# Editing a nanobody against 7,8-dihydroneopterin aldolase

The target is 7,8-dihydroneopterin aldolase from Bacteroidota.

Target sequence: MGLIEVNGIRVYAYHGCLDEEARIGGHFVVDVCVDGDFSAAEHSDELGSTVDYGRVTAIVREQMAVRSKLIEHAAFRVHAALRDAWGPGLHWRVRLTKLRPPIQGDVDQAVYTIEG

Starting nanobody, numbered sequentially rather than by an antibody scheme: EVQLVESGGGVVQPGGSLRLSCAASGSSFAPDIAAWYRQAPGKQRELVALINPEDKTDSADSVKGRFTISRVNAKDTVYLQMNSLRPEDTALYYCYMFFMYDIDFDYYWGQGTLVTVSS

Backbone model:
């Protein structure tokens, strides 16, 4: 069993319930973990035997380009798309962090994590 | 260390114009988000105008059509063009810049430039 992490995927996107969020957007960071049996890739050195992190990044960016009102929904779509791309047999964890510009000088953030 | 330096504030008559500028020193890269805030005496600091990484802008309803935020080459200088100024625009104006690189971020405030609109 192995663990692949694709952390720090920075995306500028327009998620949120507020009108200003839809107009001006915000910064998001997506962290992806996948657990699975990568023993074939360990022995063969073949890309087809593992999870291509370039493809993970592309899927994340594609899903984050579609606006959601809730970060829970955006994270769900990212997680579902990753599971669909590789099919059953892998366990995925998606952590979505939303950063907001501060009104009074501090940066707020909200985090949602989904597994399955 | 990044420092923001505002300039362009001053005293102006109602209906007049001013152009504020904000330059970032100590940074070799442009901000992702730049904004102008203002604070009148006894009031909370409020967002005046904001420009995002795609050069989309937003401004407070009280200044829409009168104030325009912009930035120039290298995105290390941000401007606020203020037209049709009113006495209620009198405030200390602050520059704000947010920098997002890789998985980290920083943000900075200027010390402010005073705008006084009076007869």
């Amino acid at each position: 069993m192995g663990l692949i992490e694709v952390n720090g995927i920075r995306v500028y996107a327009y998620h949120g319930c507020l009108d200003e969020e839809a107009r001006i957007g915000g910064h998001f960071v997506v962290d992806v973990c996948v657990d699975g049996d990568f023993s074939a890739a360990e022995h063969s050195d073949e890309l087809g035997s593992t999870v291509d992190y370039g493809r993970v990044t592309a899927i994340v960016r594609e899903q984050m380009a579609v606006r959601s009102k809730l970060i829970e929904h955006a994270a769900f779509r990212v997680h579902a798309a990753l599971r669909d791309a590789w099919g059953p047999g892998l366990h995925w964890r998606v952590r979505l962090t939303k950063l907001r510009p501060p009104i009074q000088g501090d940066v707020d953030q909200a985090v949602y994590t989904i597994e399955g | 260390e990044v420092q923001l330096v505002e300039s362009g504030g001053g005293v102006v008559q109602p209906g007049g114009s001013l152009r504020l500028s904000c330059a970032a020193s100590g940074s070799s890269f442009a901000p992702d988000i730049a904004a102008w805030y203002r604070q009148a005496p006894g009031k909370q600091r409020e967002l005046v105008a904001l420009i995002n990484p795609e050069d989309k802008t937003d401004s407070a309803d009280s200044v829409k059509g009168r104030f325009t935020i912009s930035r120039v080459n290298a995105k290390d200088t941000v401007y606020l063009q203020m037209n049709s100024l009113r006495p209620e625009d009198t405030a200390l104006y602050y520059c704000y810049m947010f920098f997002m690189y890789d998985i980290d971020f920083d943000y900075y405030w200027g010390q402010g430039t005073l705008v006084t609109v009076s007869s």

All structures and outcomes here are computed, not measured, so real binding may differ.

## 1. P53F and F98L

Q: P53F with F98L: good idea or bad idea for binding?

A: Bad idea; predicted binding drops sharply. In the starting design, our first baseline, Pro53 in CDR2 rests on the target's Tyr12, and Phe98 in CDR3 on the target's His27. The mutant has no reliable docking position. Leucine may be a poor substitute for a ring against histidine, but either edit could be responsible.

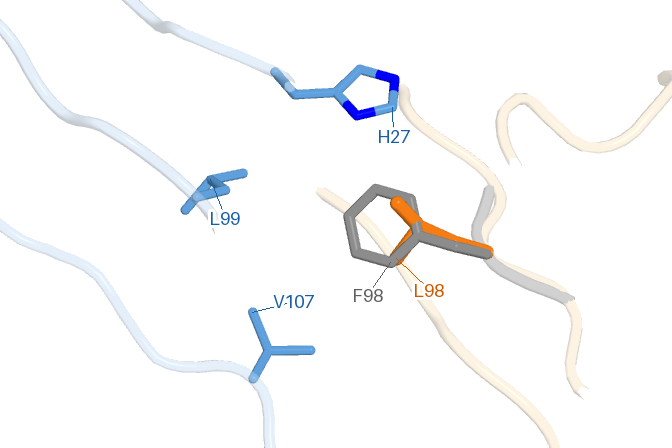
F98L on the baseline's pose near target His27, Leu99 and Val107, with the old side chain gray, the new orange and target residues blue. Only one of the repeated predictions is pictured each time, with dashes for its possible hydrogen bonds; some don't hold up in repeat predictions, and the text doesn't count them.

## 2. P53F, D58Y and F105Y

Q: What is the verdict on P53F, D58Y and F105Y: tighter, looser or the same?

A: Tighter, by prediction, so this becomes the baseline. The nanobody's Asp58 in CDR2 formed a salt bridge with target Arg23 but sat near the like-charged Glu20. Tyrosine probably relieves that repulsion, and it lies against the target's helical Asp19, Glu20, Arg23 and Ile24.

In CDR3, Tyr105 keeps target Leu99, leaves Val107 and adds hydrogen bonds to Asp108 and Gln109. The nanobody's Phe53 still meets target Tyr12. The pose also shifts, bringing the binder's Leu47 and Leu50 onto target Glu20, so no single edit earns the credit.

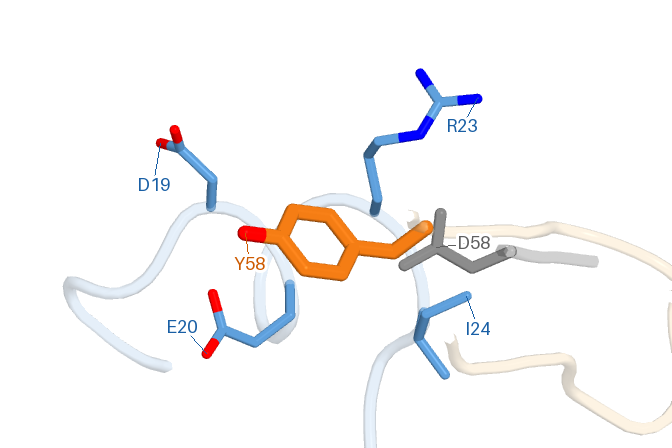
D58Y beside target Asp19, Glu20, Arg23 and Ile24.

## 3. N52W and T57E

Q: N52W with T57E: keep or toss?

A: Toss; predicted binding is much worse. In CDR2, Asn52 hydrogen-bonds to target Tyr12 and the Ile24 backbone, while Thr57's backbone bonds to target Arg23. The mutant finds no dependable pose, perhaps because tryptophan cannot reproduce the small amide's bonds.

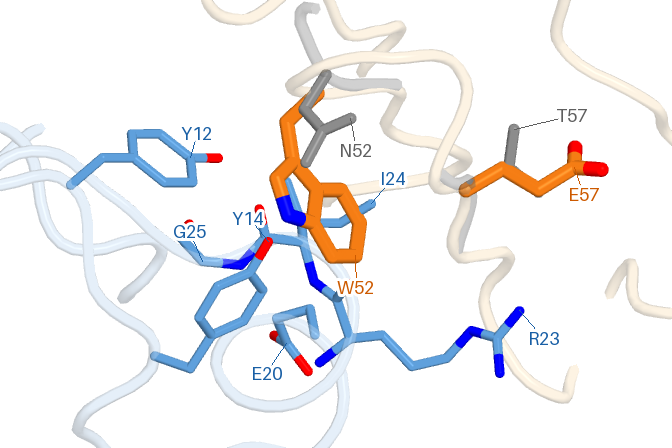
N52W and T57E on the baseline's pose, near target Tyr12, Tyr14, Arg23 and Ile24.

## 4. I33L, Y101I and Y107I

Q: Are I33L, Y101I and Y107I a good idea?

A: Bad idea; expected affinity falls steeply. Ile33 in CDR1 only grazed the target around His27. In CDR3, Tyr101's backbone bonded to target Arg10, and Tyr107 leaned on target Arg100. Losing two aromatic rings might matter, but without a trustworthy pose the cause stays open.

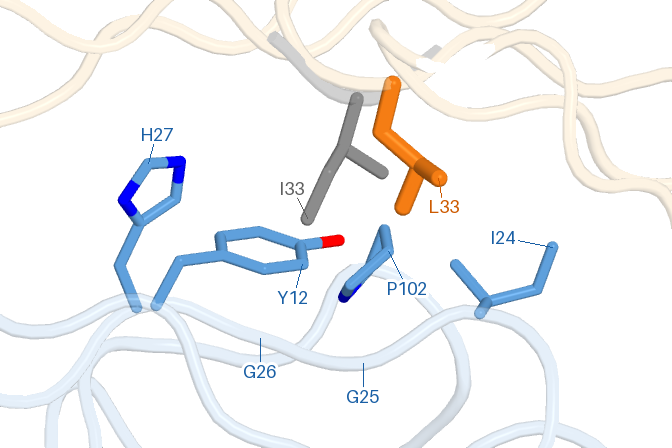
I33L near target Tyr12, Gly25, Gly26 and His27.

## 5. Y58F, D102G and D104N

Q: Do Y58F, D102G and D104N make binding tighter, looser or the same?

A: About the same, as modelled, and the baseline stays. The nanobody's Phe58 keeps target Asp19, Glu20 and Ile24 but loses Arg23. CDR3 positions 101, 102 and 104 lose their backbone bonds to target Arg10, while Tyr107 gains a hydrogen bond to target Asp108. Either the lost contacts matter little or the gain offsets them.

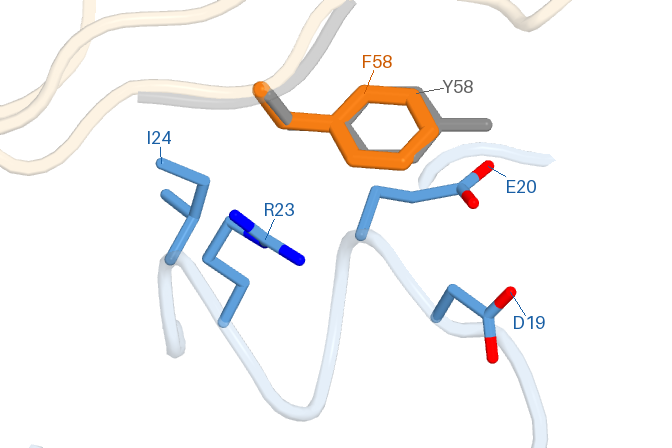
Y58F beside target Asp19, Glu20, Arg23 and Ile24.

## 6. Y101F, D104G and Y107L

Q: Keep or toss Y101F, D104G and Y107L?

A: Toss; computed binding worsens greatly. In CDR3, Phe101 retains its backbone bond to target Arg10, whereas Ile103 and Gly104 lose theirs. The binder's Leu107 still touches target Arg100. Mutant 5 tolerated similar losses, so the contacts hardly explain this drop. A floppier loop or the missing ring at 107 could contribute.

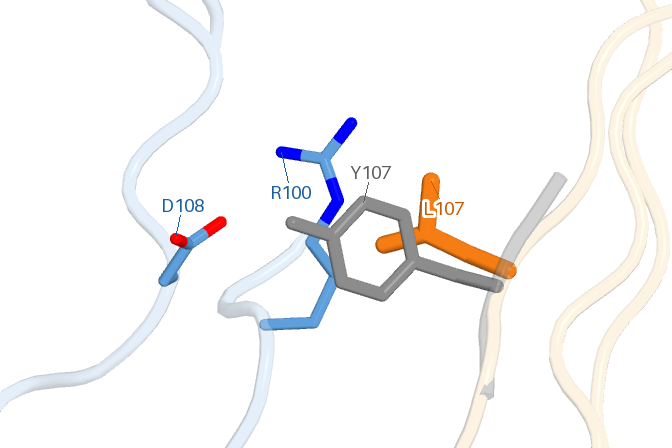
Y107L near target Arg100 and Asp108.

## 7. I103V, D104A and Y105E

Q: I103V, D104A and Y105E: good idea or bad?

A: Bad idea; predicted binding drops. The binder's Val103 preserves the backbone bond to target Arg10, but Ala104 does not. Its Glu105 stays on target Leu99 and forms a salt bridge with Arg10, giving up the hydrogen bonds to Asp108 and Gln109. A new charge pair may not repay the loss of a broad ring, though the other edits cloud that reading.

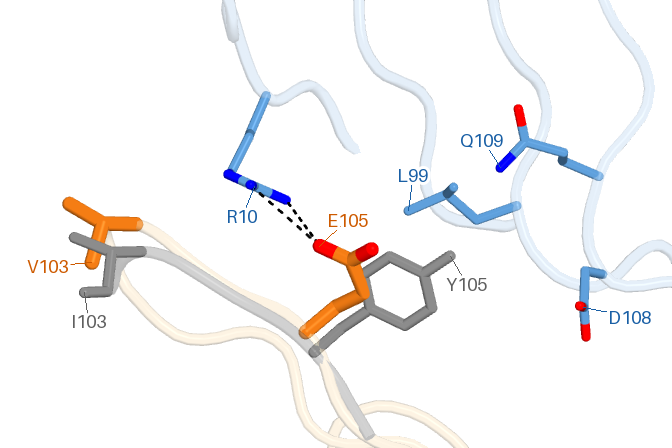
Y105E and I103V near target Arg10, Leu99, Asp108 and Gln109.

## 8. I33D and Y105W

Q: Your verdict on I33D with Y105W?

A: Tighter, the prediction says, and both edits enter the baseline. Where the nanobody's Ile33 merely brushed the target, Asp33 hydrogen-bonds to target His27, a partner that neighboring Asp32 now releases. The binder's Trp105 trades tyrosine's hydrogen bonds for contact across target Leu99, Arg100 and Asp108.

The binder's Tyr96 also settles against target Arg100, and its Tyr107 bonds to target Asp108. Aromatic faces suit arginine's flat, charged end, which may help, but neither edit is tested alone.

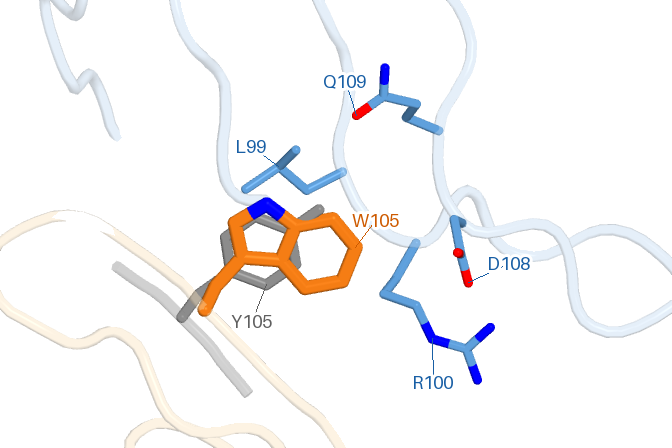
Y105W beside target Leu99, Arg100, Asp108 and Gln109.

## 9. Y96M, D104L and Y107W

Q: Should we keep or toss Y96M, D104L and Y107W?

A: Toss; modelled binding is far weaker. In CDR3, Tyr96 lay against target Arg100 and hydrogen-bonded to it, whereas Met96 touches Pro101 instead. The binder's Trp107 covers more of the target but loses the hydrogen bond to Asp108. Its Met100 leaves target His27, and position 104 remains peripheral. Wider contact apparently cannot replace those specific interactions.

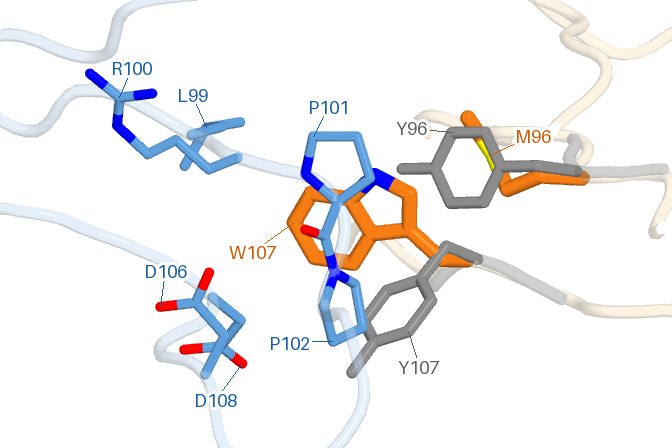
Y107W and Y96M near target Arg100, Pro101, Pro102 and Asp108.

## 10. L50V, Y58R and M100H

Q: Is combining L50V, Y58R and M100H a good idea?

A: Bad idea; predicted affinity plunges. The baseline's Leu50 contacts target Ile24, its Tyr58 meets target Glu20, and its Met100 lies on target Arg10 and His27. No credible pose emerges. Valine may fall short, arginine may be repelled by target Arg23, or histidine may lack methionine's flexible reach.

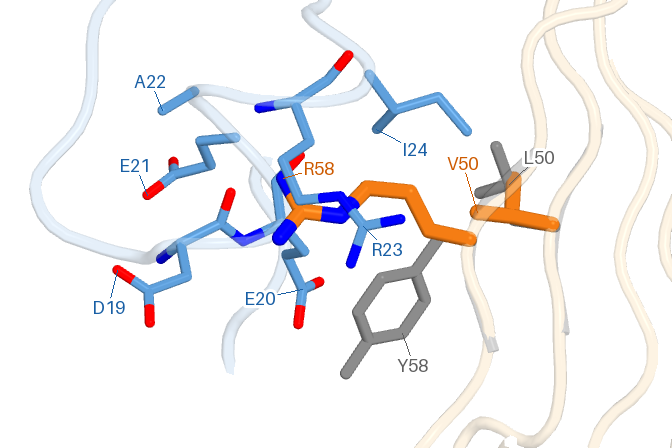
Y58R and L50V on the baseline's pose, beside target Asp19, Glu20, Arg23 and Ile24.

## 11. F53P

Q: F53P: tighter, looser or the same?

A: The same, near enough, in the prediction, so the baseline keeps Phe53. The restored proline rests on target Tyr12 just as phenylalanine does. Either ring seems adequate, which points toward F98L in mutant 1 and toward the other two edits in mutant 2, although those backgrounds differ.

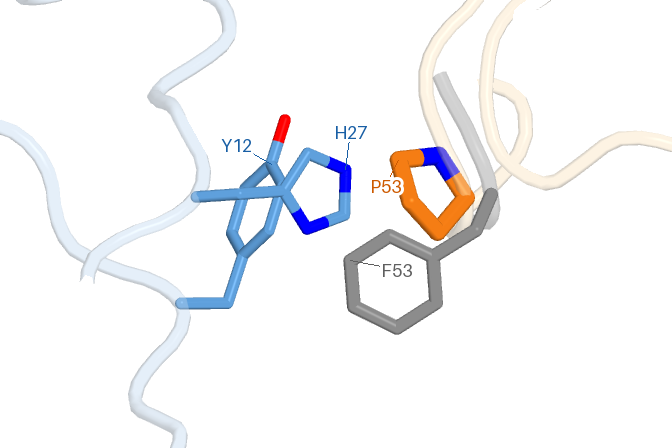
F53P near target Tyr12 and His27.

## 12. Y58F, Y96Q and F98W

Q: Y58F, Y96Q and F98W: keep or toss?

A: Toss; expected binding deteriorates badly, with no convincing pose. The baseline's Tyr58 touches target Glu20, its Tyr96 holds target Arg100, and its Phe98 contacts target His27 and Arg100. Mutant 5 tolerated Y58F, so the CDR3 edits are likelier causes: glutamine removes a ring, and tryptophan may not fit where phenylalanine does.

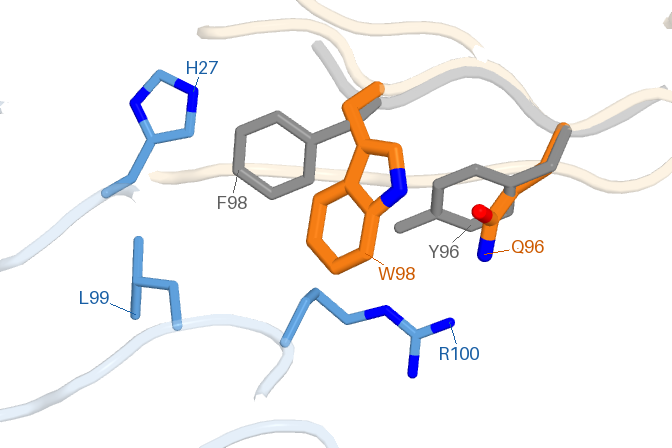
F98W and Y96Q on the baseline's pose, near target His27, Leu99 and Arg100.

## 13. L50I

Q: L50I: good idea or bad idea?

A: Good idea; predicted affinity rises, and Ile50 joins the baseline. This lone CDR2 edit owns the gain, yet both side chains contact target Ile24, so the contacts do not explain it. Isoleucine branches nearer the backbone and may fit that hydrophobic neighbor more snugly.

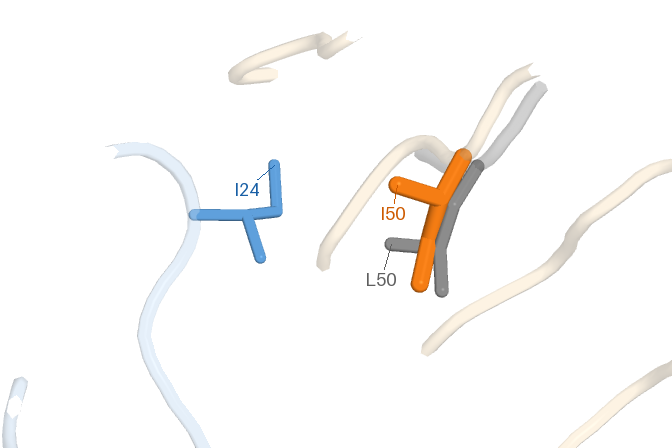
L50I beside target Ile24.

## 14. N52W

Q: And the verdict on N52W alone?

A: Much looser, as computed, with no reliable pose. The nanobody's Asn52 nestles against target Tyr12 and Ile24, hydrogen-bonding to the former and to the latter's backbone. Tryptophan probably crowds this spot and breaks those bonds. This edit alone could account for mutant 3.

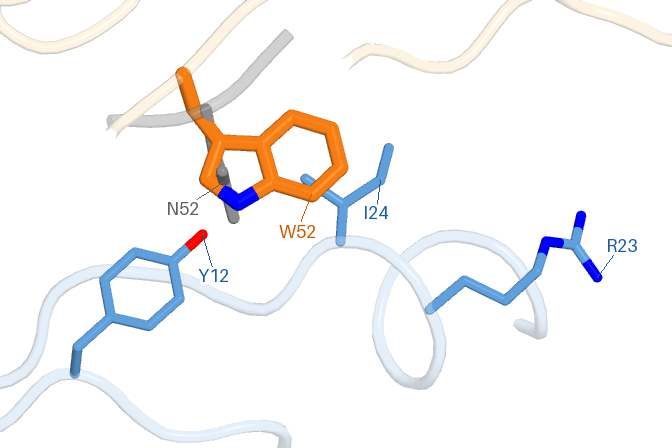
N52W near target Tyr12, Arg23 and Ile24.

## 15. T57W

Q: Keep or toss T57W?

A: Either; predicted binding is essentially unaffected, and the baseline retains Thr57. Both side chains at this CDR2 position only skim target Ile24, so the extra bulk probably has little to grip. The nanobody's Lys64 is no longer close to the like-charged target Arg23, without evident benefit.

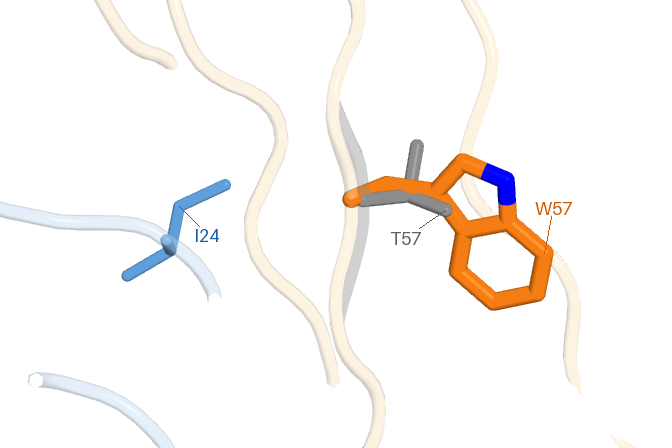
T57W near target Ile24.

## 16. D33W and Y96F

Q: D33W with Y96F: good idea or bad?

A: Bad idea; modelled binding falls a long way. The binder's Trp33 loses the hydrogen bond to target His27, although its Asp32 picks one up. Its Phe96, lacking tyrosine's hydroxyl, loses the bond to target Arg100 and hardly reaches that residue. Both polar groups may matter, but their effects cannot be separated.

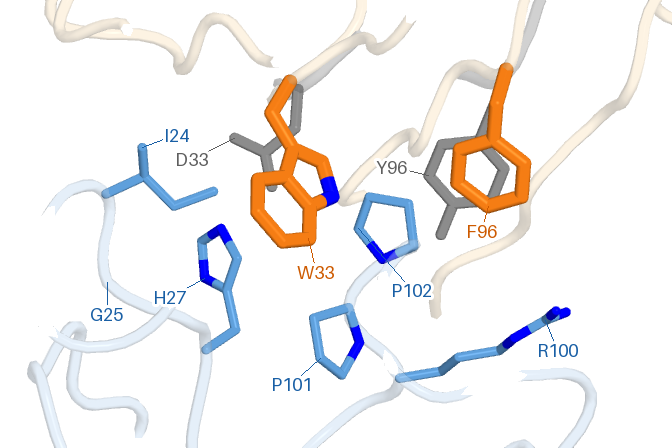
D33W and Y96F near target His27, Arg100, Pro101 and Pro102.

## 17. Y96S and Y107P

Q: Y96S with Y107P: tighter, looser or the same?

A: Far looser, by prediction, and no dependable pose remains. Both CDR3 tyrosines lay against target Arg100, with Tyr96 hydrogen-bonding to it and Tyr107 to target Asp108. Serine is probably too short to substitute, while proline removes an aromatic face and may distort the backbone.

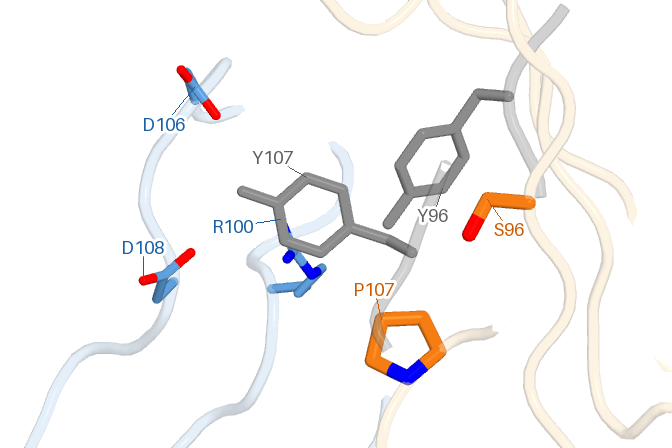
Y107P and Y96S near target Arg100, Asp106 and Asp108.

## What this target wants from a binder

The best design is mutant 13, which carries I33D, L50I, P53F, D58Y and F105W. Its modelled interface is confident, and its predicted binding is far better than the start's.

Final sequence: EVQLVESGGGVVQPGGSLRLSCAASGSSFAPDDAAWYRQAPGKQRELVAIINFEDKTYSADSVKGRFTISRVNAKDTVYLQMNSLRPEDTALYYCYMFFMYDIDWDYYWGQGTLVTVSS

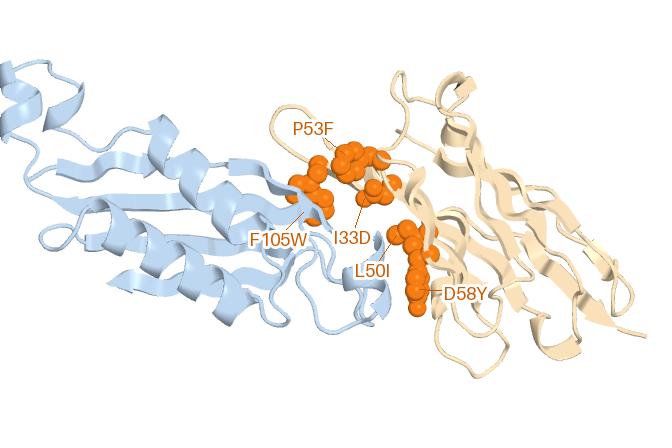
The final complex, with the target pale blue, the nanobody pale orange and side chains that differ from the start as orange spheres.

Around the target's Leu99, Arg100 and Asp108, the predictions favor aromatic CDR3 residues: Trp105 for breadth, and Tyr96 and Tyr107 for both packing and hydrogen bonds. At target His27, they favor the binder's Phe98 and Met100, with Asp33 as a polar partner. These preferences come from combined edits, so each is tentative.

In CDR2, single edits give firmer support for Ile50 against target Ile24 and a compact, hydrogen-bonding Asn52 beside target Tyr12. A neutral aromatic at 58 appears to suit the mixed charges of target Asp19, Glu20 and Arg23. Binder position 53 accepts proline or phenylalanine, and 57 accepts threonine or tryptophan.

The predictions argue against tryptophan at binder position 52 and, less directly, against charge at 58 or 105 and replacing Tyr96, Phe98 or Tyr107. Added bulk or an extra salt bridge seems a poor trade for a well-placed ring or hydrogen bond.